# A nanobody against a YjgF family protein

The target is a putative translation initiation inhibitor of the YjgF family, from Alphaproteobacteria.

Target sequence: MSIIRKHSSERMSKINIHNGTIYFSGQVANDVTVGIKSQTQDCLKKIDALLLEAGSDRDNILSTTIFIRSMADFALMNEAWNEWIGPHEKPARACVEANMAREQILVEICIIAAVKNT

Starting nanobody, numbered sequentially rather than by an antibody scheme: QVQLQESGGGLVQAGGSLRLSCAASGHTSSIYTIGWFRQAPGKEREFVGAIFWRYRGPSYADSVKDRFTISRDNAKNTVYLEMNNLKPEDTAVYYCAALDNGEKSYLKPENYDYWGQGTQVTVSS

Computed backbone of the complex, before any changes:
């Protein structure tokens, strides 16, 4: 089985698909000058677009790792997450503190999903 | 309500240094961000830098990065703007402002809830 790679750049691909499993690059907000809830919402909007492009959706997310700059933001991040995931199937999820590449990035979200069946 | 008072402005030669202070009083527990802005005659207010009450270090406009440093003294509820290697184009009225809603962009002056009166900085060539 070959690997399908989409949106490849010098250092990475945004989407890799192998054996019905989709690996997405970590997502950060476009505007990192806003607060944690807004940055989380932007990450999730970008993930929706990537899921759709890769033939998946929120119900087919297998695993989510959330990197958060400070656990003091955990509740507000979860408000955005809970609104977004809503009635959908729940992925395996972890949230951990990390220093992301730029100081103003408050959250980075990495997901693995399954391709939807046709 | 939050009250802000800038001090420390003045006249300085190009290449010189100044330190501005922004003393905050009132309901300071609501402050998420203190921003510094400047306004030269006939121009709009320009973002200089911001400091956050927790989680992360200050942010700076590209034009002042590596020359200006923002710090705070929590015991005194005071934020400092240390300006080094000053240039004539740094001449402006400098304002500090407080942003209560941490979800709003700290770059936009219209998002800030409270403003000081400003302090003049003049850099001679």
């Amino acid at each position: 089985m070959s690997i399908i790679r989409k949106h490849s750049s010098e250092r990475m691909s945004k989407i890799n698909i192998h054996n019905g499993t989709i690996y997405f690059s970590g997502q950060v907000a476009n505007d990192v000058t806003v607060g944690i809830k807004s940055q989380t919402q932007d990450c999730l909007k970008k993930i929706d677009a990537l899921l759709l492009e890769a033939g998946s959706d929120r119900d087919n997310i297998l695993s989510t790792t959330i990197f958060i700059r400070s656990m003091a933001d955990f509740a507000l991040m979860n408000e955005a997450w809970n609104e977004w995931i809503g009635p959908h199937e729940k992925p395996a999820r972890a949230c951990v503190e990390a220093n992301m590449a730029r100081e103003q990035i408050l959250v980075e979200i990495c997901i693995i999903a399954a391709v939807k069946n046709t | 309500q939050v009250q802000l008072q800038e001090s420390g402005g003045g006249l300085v030669q190009a290449g010189g240094s100044l330190r501005l202070s922004c003393a905050a009083s009132g309901h300071t527990s609501s402050i998420y961000t203190i921003g510094w802005f400047r306004q030269a005659p006939g121009k709009e207010r320009e973002f200089v830098g911001a400091i956050f009450w927790r989680y992360r270090g200050p942010s700076y406009a590209d034009s002042v990065k590596d020359r200006f440093t923002i710090s705070r003294d929590n015991a005194k509820n005071t934020v400092y703007l240390e300006m080094n290697n000053l240039k004539p184009e740094d001449t402006a009225v400098y304002y500090c402002a407080a942003l209560d809603n941490g979800e709003k962009s700290y770059l936009k002056p219209e998002n800030y809830d409270y403003w000081g009166q400003g302090t003049q900085v003049t850099v001679s060539s």

Every structure and outcome here comes from computer prediction, not from an assay.

## Binder Y55 and the CDR3 loop

Problem: The starting design is our template, the best design so far. What binding do we expect with Y55I in CDR2 and G102S in CDR3?

Solution: Likely impaired, so neither mutation is kept. Binder Y55 rests against target S70 and D73, while binder G102 shares a backbone hydrogen bond with target G35. The variant cannot be placed confidently on the target. Losing the ring or the glycine's flexibility could be responsible, but the pair does not separate them.

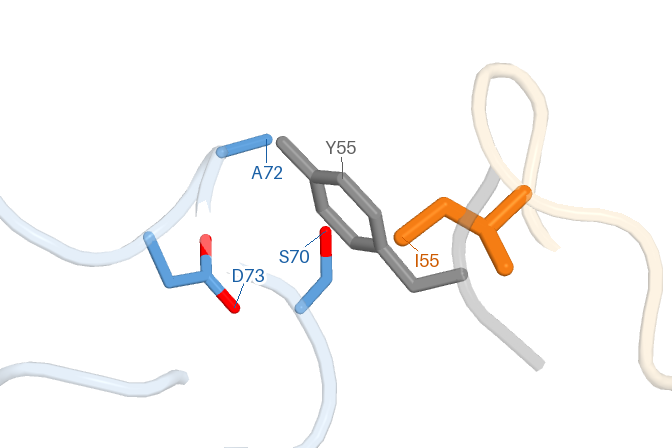
Y55I laid onto the template's pose, with the old side chain gray, the new one orange, and target S70, A72 and D73 blue. Throughout, dashed lines are the polar contacts of just the one model drawn; some don't hold up in repeat predictions, and the text doesn't count them.

Problem: How would G102Y alone change the interaction?

Solution: It is predicted to weaken it, and the template stands. With no reliable pose, the backbone bond to target G35 is in doubt. Glycine can adopt conformations that other residues resist, and the loop may need one here.

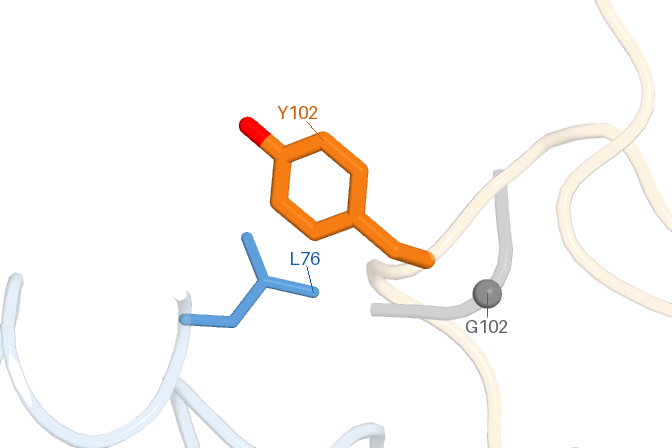
G102Y, shown with target L76.

Problem: Following L107Y in CDR3, how does the binder compare with the template?

Solution: It is predicted to bind far worse, so leucine stays. Binder L107 lies against target T33, whereas the tyrosine variant has no dependable placement. A long, rigid ring may be too much for this spot.

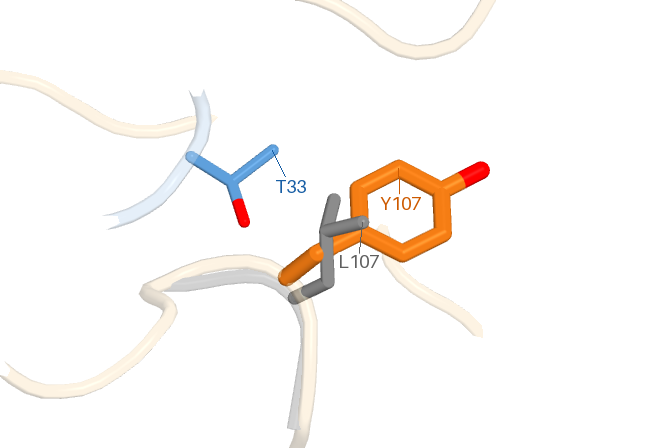
L107Y, shown with target T33.

Problem: Weaker or stronger: the binder with E103L and Y106F, both in CDR3?

Solution: Much weaker in the prediction, and the pair is dropped. Binder E103 hydrogen-bonds to the backbone of target I36, K37 and S38 and to the S38 side chain, while binder Y106 leans on target T33. The variant's pose is uncertain. Leucine cannot make glutamate's side-chain bonds, which makes it the likelier culprit, though this pair cannot prove that.

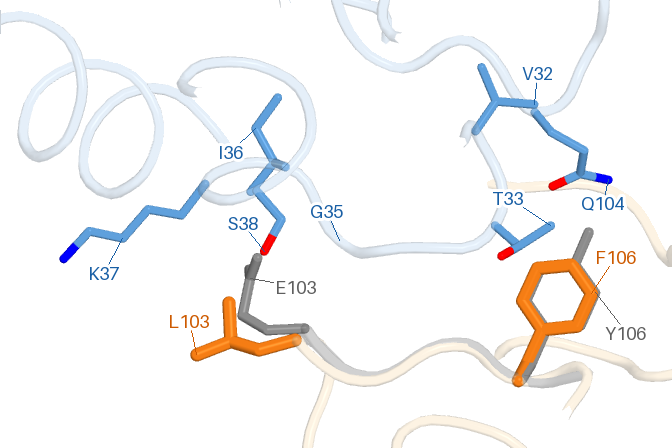
E103L and Y106F laid onto the template's pose, with target T33 and G35 through S38.

Problem: If we introduce Y106E, should we expect the binder to improve?

Solution: No, expect a steep decline, leaving the template unchanged. A charged, flexible side chain replaces the ring that covers target T33, and no trustworthy pose emerges. The threonine's methyl group plausibly prefers a nonpolar neighbour.

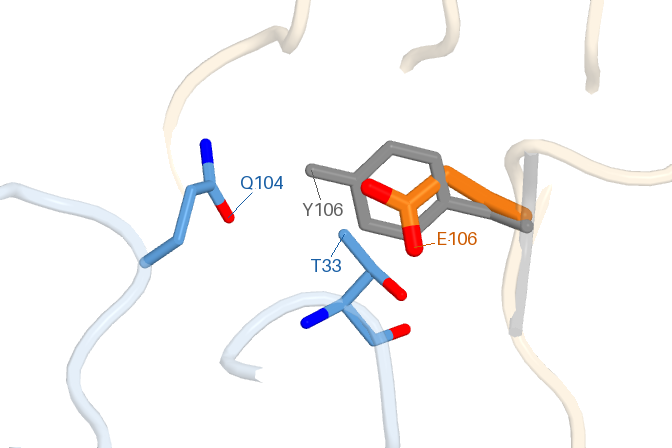
Y106E laid onto the template's pose, with target T33 and Q104.

Problem: What is the expected outcome of E103I relative to the template?

Solution: Binding is likely much impaired, so glutamate stays. Target I36, K37 and S38 begin a helix, where exposed backbone NH groups typically welcome a carboxylate. Isoleucine offers them no side-chain partner, and the variant lacks a convincing pose. Loss of this helix cap would fit both hydrophobic replacements of binder E103.

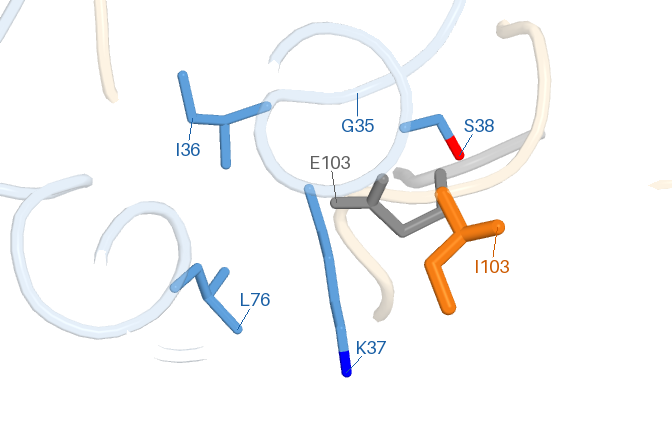
E103I, shown with target G35, I36, K37 and S38.

Problem: How would K104D with Y106R, both in CDR3, change the interaction?

Solution: They are predicted to weaken it greatly, and neither is kept. Binder K104 only grazes target T33 and V34, while binder Y106 sits against T33. The new contacts cannot be read with confidence. Losing the ring may hurt, as with Y106E, but the charge reversal could also contribute.

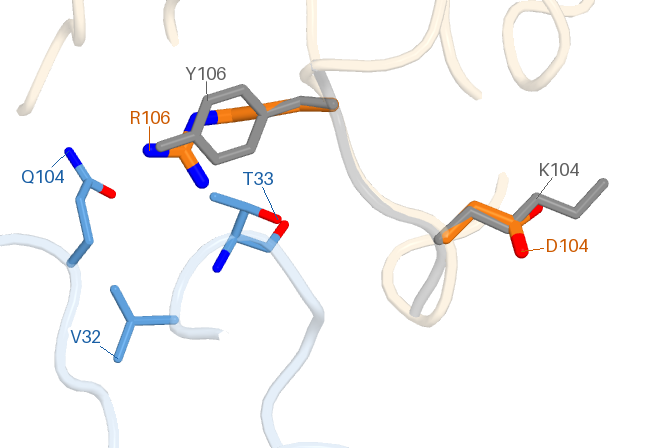
K104D and Y106R laid onto the template's pose, with target V32, T33 and Q104.

## The CDR2 loop, alone and with CDR3

Problem: Following R56T in CDR2, how does the binder compare with the template?

Solution: Its computed binding is far worse, so arginine remains. Binder R56 lies against target L106, while the variant has no clear placement. Threonine may be too short to reach that leucine.

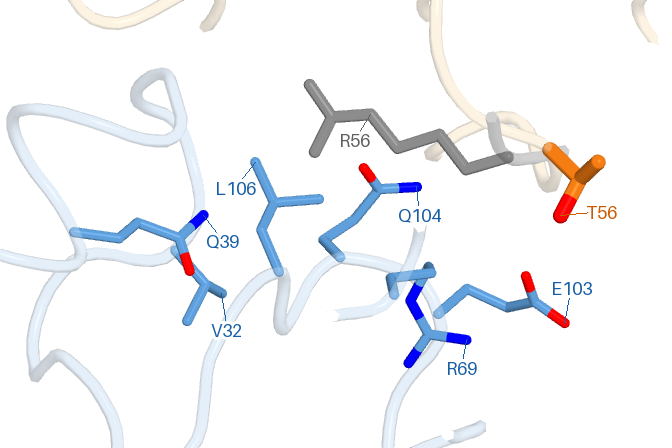
R56T, shown with target V32, Q104 and L106.

Problem: Weaker or stronger: the binder with R56Y?

Solution: Much weaker, as modelled, and the template holds. Tyrosine could in principle cover target L106, yet no reliable pose results. Both replacements suggest that this position needs arginine's particular reach, flexibility or polar tip.

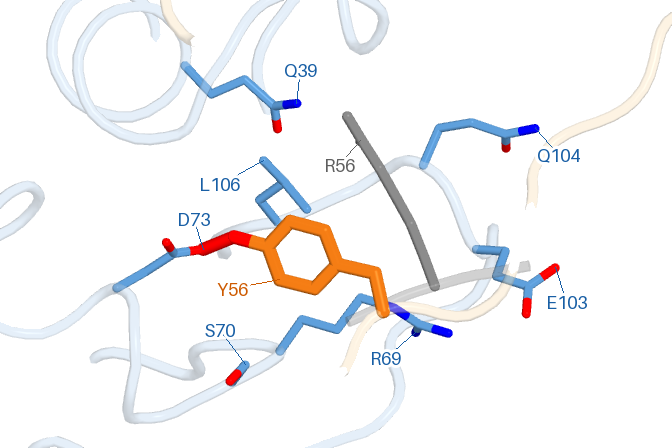
R56Y, shown with target R69, Q104 and L106.

Problem: If we introduce F52E in CDR2 and G102N in CDR3, should we expect improvement?

Solution: No, expect a large decline, so both are discarded. Binder F52 has no consistent target contact, binder G102 bonds to the backbone of target G35, and the variant's placement is unresolved. Replacing glycine is again suspect, although F52E could disturb the nanobody's own packing.

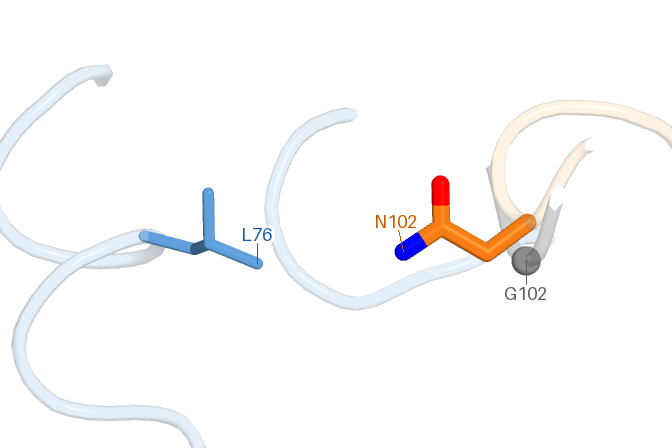
G102N, shown with target L76.

Problem: What binding do we expect from G57Q in CDR2 with K104S in CDR3?

Solution: Likely far poorer than the template's, so neither is retained. Binder G57 just brushes target E103, and binder K104 skims target T33 and V34. The variant cannot be positioned reliably, and such light contacts do not explain so large a loss.

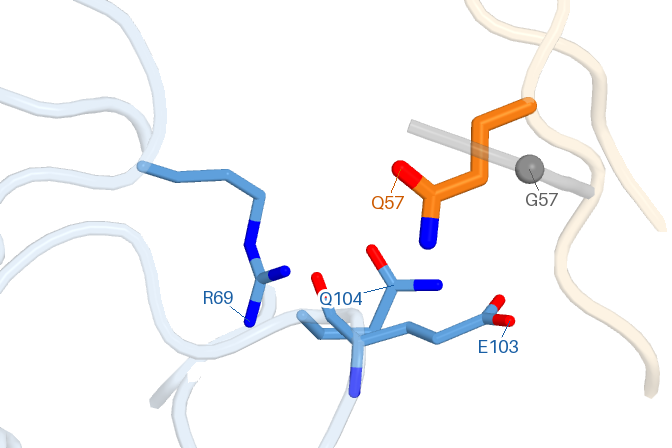
G57Q laid onto the template's pose, with target R69, E103 and Q104.

Problem: How would R54N in CDR2 change the interaction?

Solution: It is predicted to strengthen it greatly, and this variant becomes the template. Neither arginine nor asparagine at binder position 54 touches the target consistently, so direct contacts do not explain the gain. Perhaps the smaller, neutral residue helps CDR2 present neighbouring Y55 and R56.

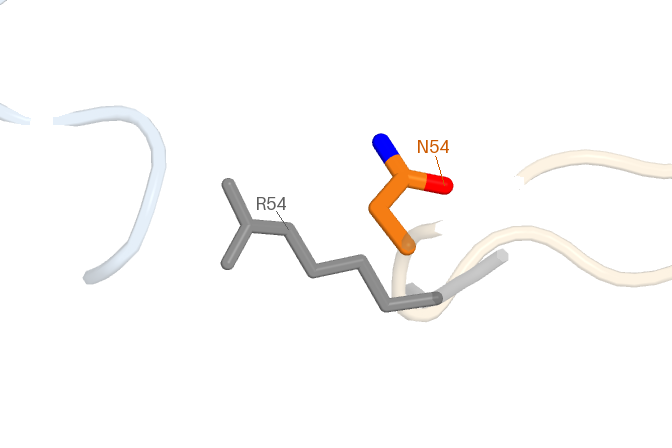
R54N, with no target residue close enough to be drawn.

## CDR3 beside target T33

Problem: Following K104R, how does the binder compare with the template that carries N54?

Solution: It is predicted to bind worse, so lysine stays. Both side chains are positive, and both make only glancing contact with target T33 and V34. The contacts leave this decline unexplained.

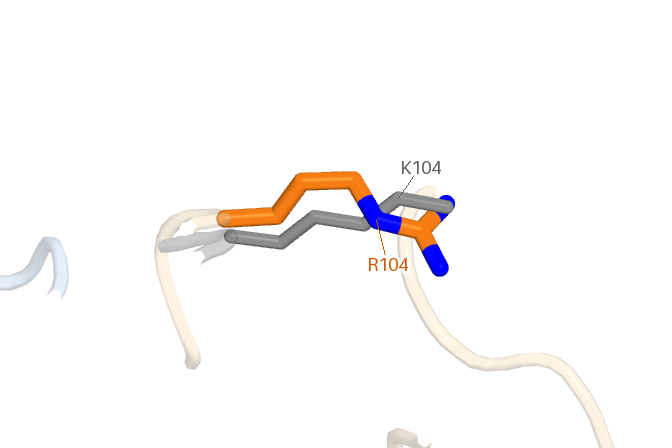
K104R, with no target residue drawn.

Problem: Weaker or stronger: the binder with Y106F and L107T?

Solution: Stronger in the prediction, and both mutations join the template. Binder F106 keeps the packing and backbone hydrogen bond that Y106 makes with target T33 in the N54 template. Binder T107 rests on T33 as leucine does. The new bonds appear in CDR2, where binder R56 and the G57 backbone both engage target Q104. Trimming CDR3 may let the nanobody settle differently, but neither mutation can be credited alone.

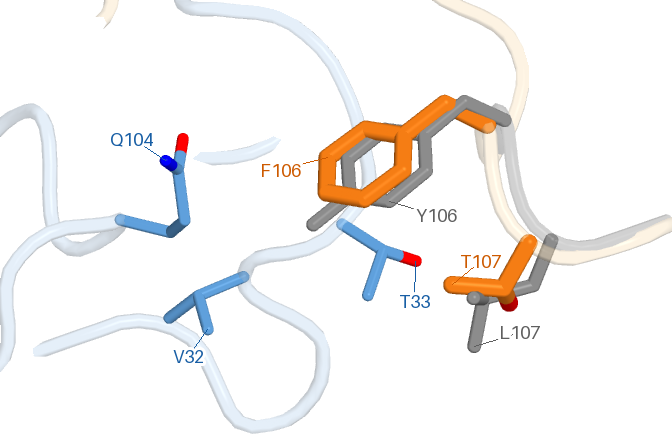
Y106F and L107T, shown with target V32, T33 and Q104.

Problem: If we introduce G102A and F106W, should we expect the binder to improve?

Solution: No, expect a sharp decline, and neither is kept. In the template, binder G102 and F106 make backbone bonds to target G35 and T33 respectively, while the variant has no credible pose. Alanine may strain the loop, tryptophan may be too bulky, or both.

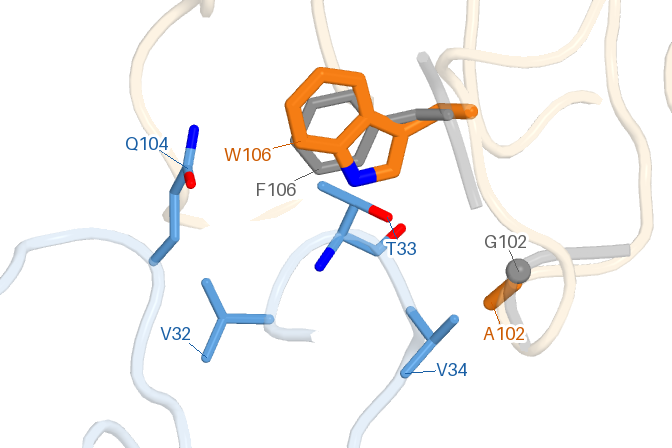
G102A and F106W, shown with target V32, T33, V34 and Q104.

## The whole interface

The best design carries R54N, Y106F and L107T. Its predicted binding is far better than the starting design's, and its interface is modelled with moderate confidence.

Final sequence: QVQLQESGGGLVQAGGSLRLSCAASGHTSSIYTIGWFRQAPGKEREFVGAIFWNYRGPSYADSVKDRFTISRDNAKNTVYLEMNNLKPEDTAVYYCAALDNGEKSFTKPENYDYWGQGTQVTVSS

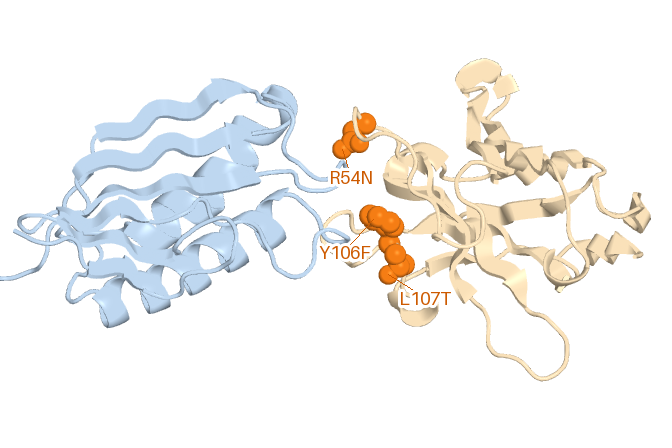
The final complex, with the target pale blue, the binder pale orange, and the side chains changed by R54N, Y106F and L107T as orange spheres.

In CDR3, the predictions favor a loop that follows the target from T33 to S38. Binder G102 and E103 bond to the backbone of target G35, and the glutamate appears to cap the adjoining helix. Around target T33, they favor a hydrogen-bonding S105, a phenyl ring at binder position 106 and a modest side chain at 107, with F106 and T107 the best pairing tried.

In CDR2, they favor binder Y55, which contacts target R69, S70 and L106 and hydrogen-bonds to D73. Beside it, binder R56 lies on target L106 and bonds to Q104 and the backbone of V32 and V34, while the binder's G57 backbone also engages target Q104. Asparagine is strongly preferred to arginine at binder position 54, despite having no steady contact.

The predictions argue against replacing binder G102 or R56, and against a hydrophobic residue at 103, a charge at 106, tyrosine at 107 or arginine at 104. F52E, Y55I, G57Q, K104D, K104S and F106W also warrant caution, although each appears only alongside another mutation.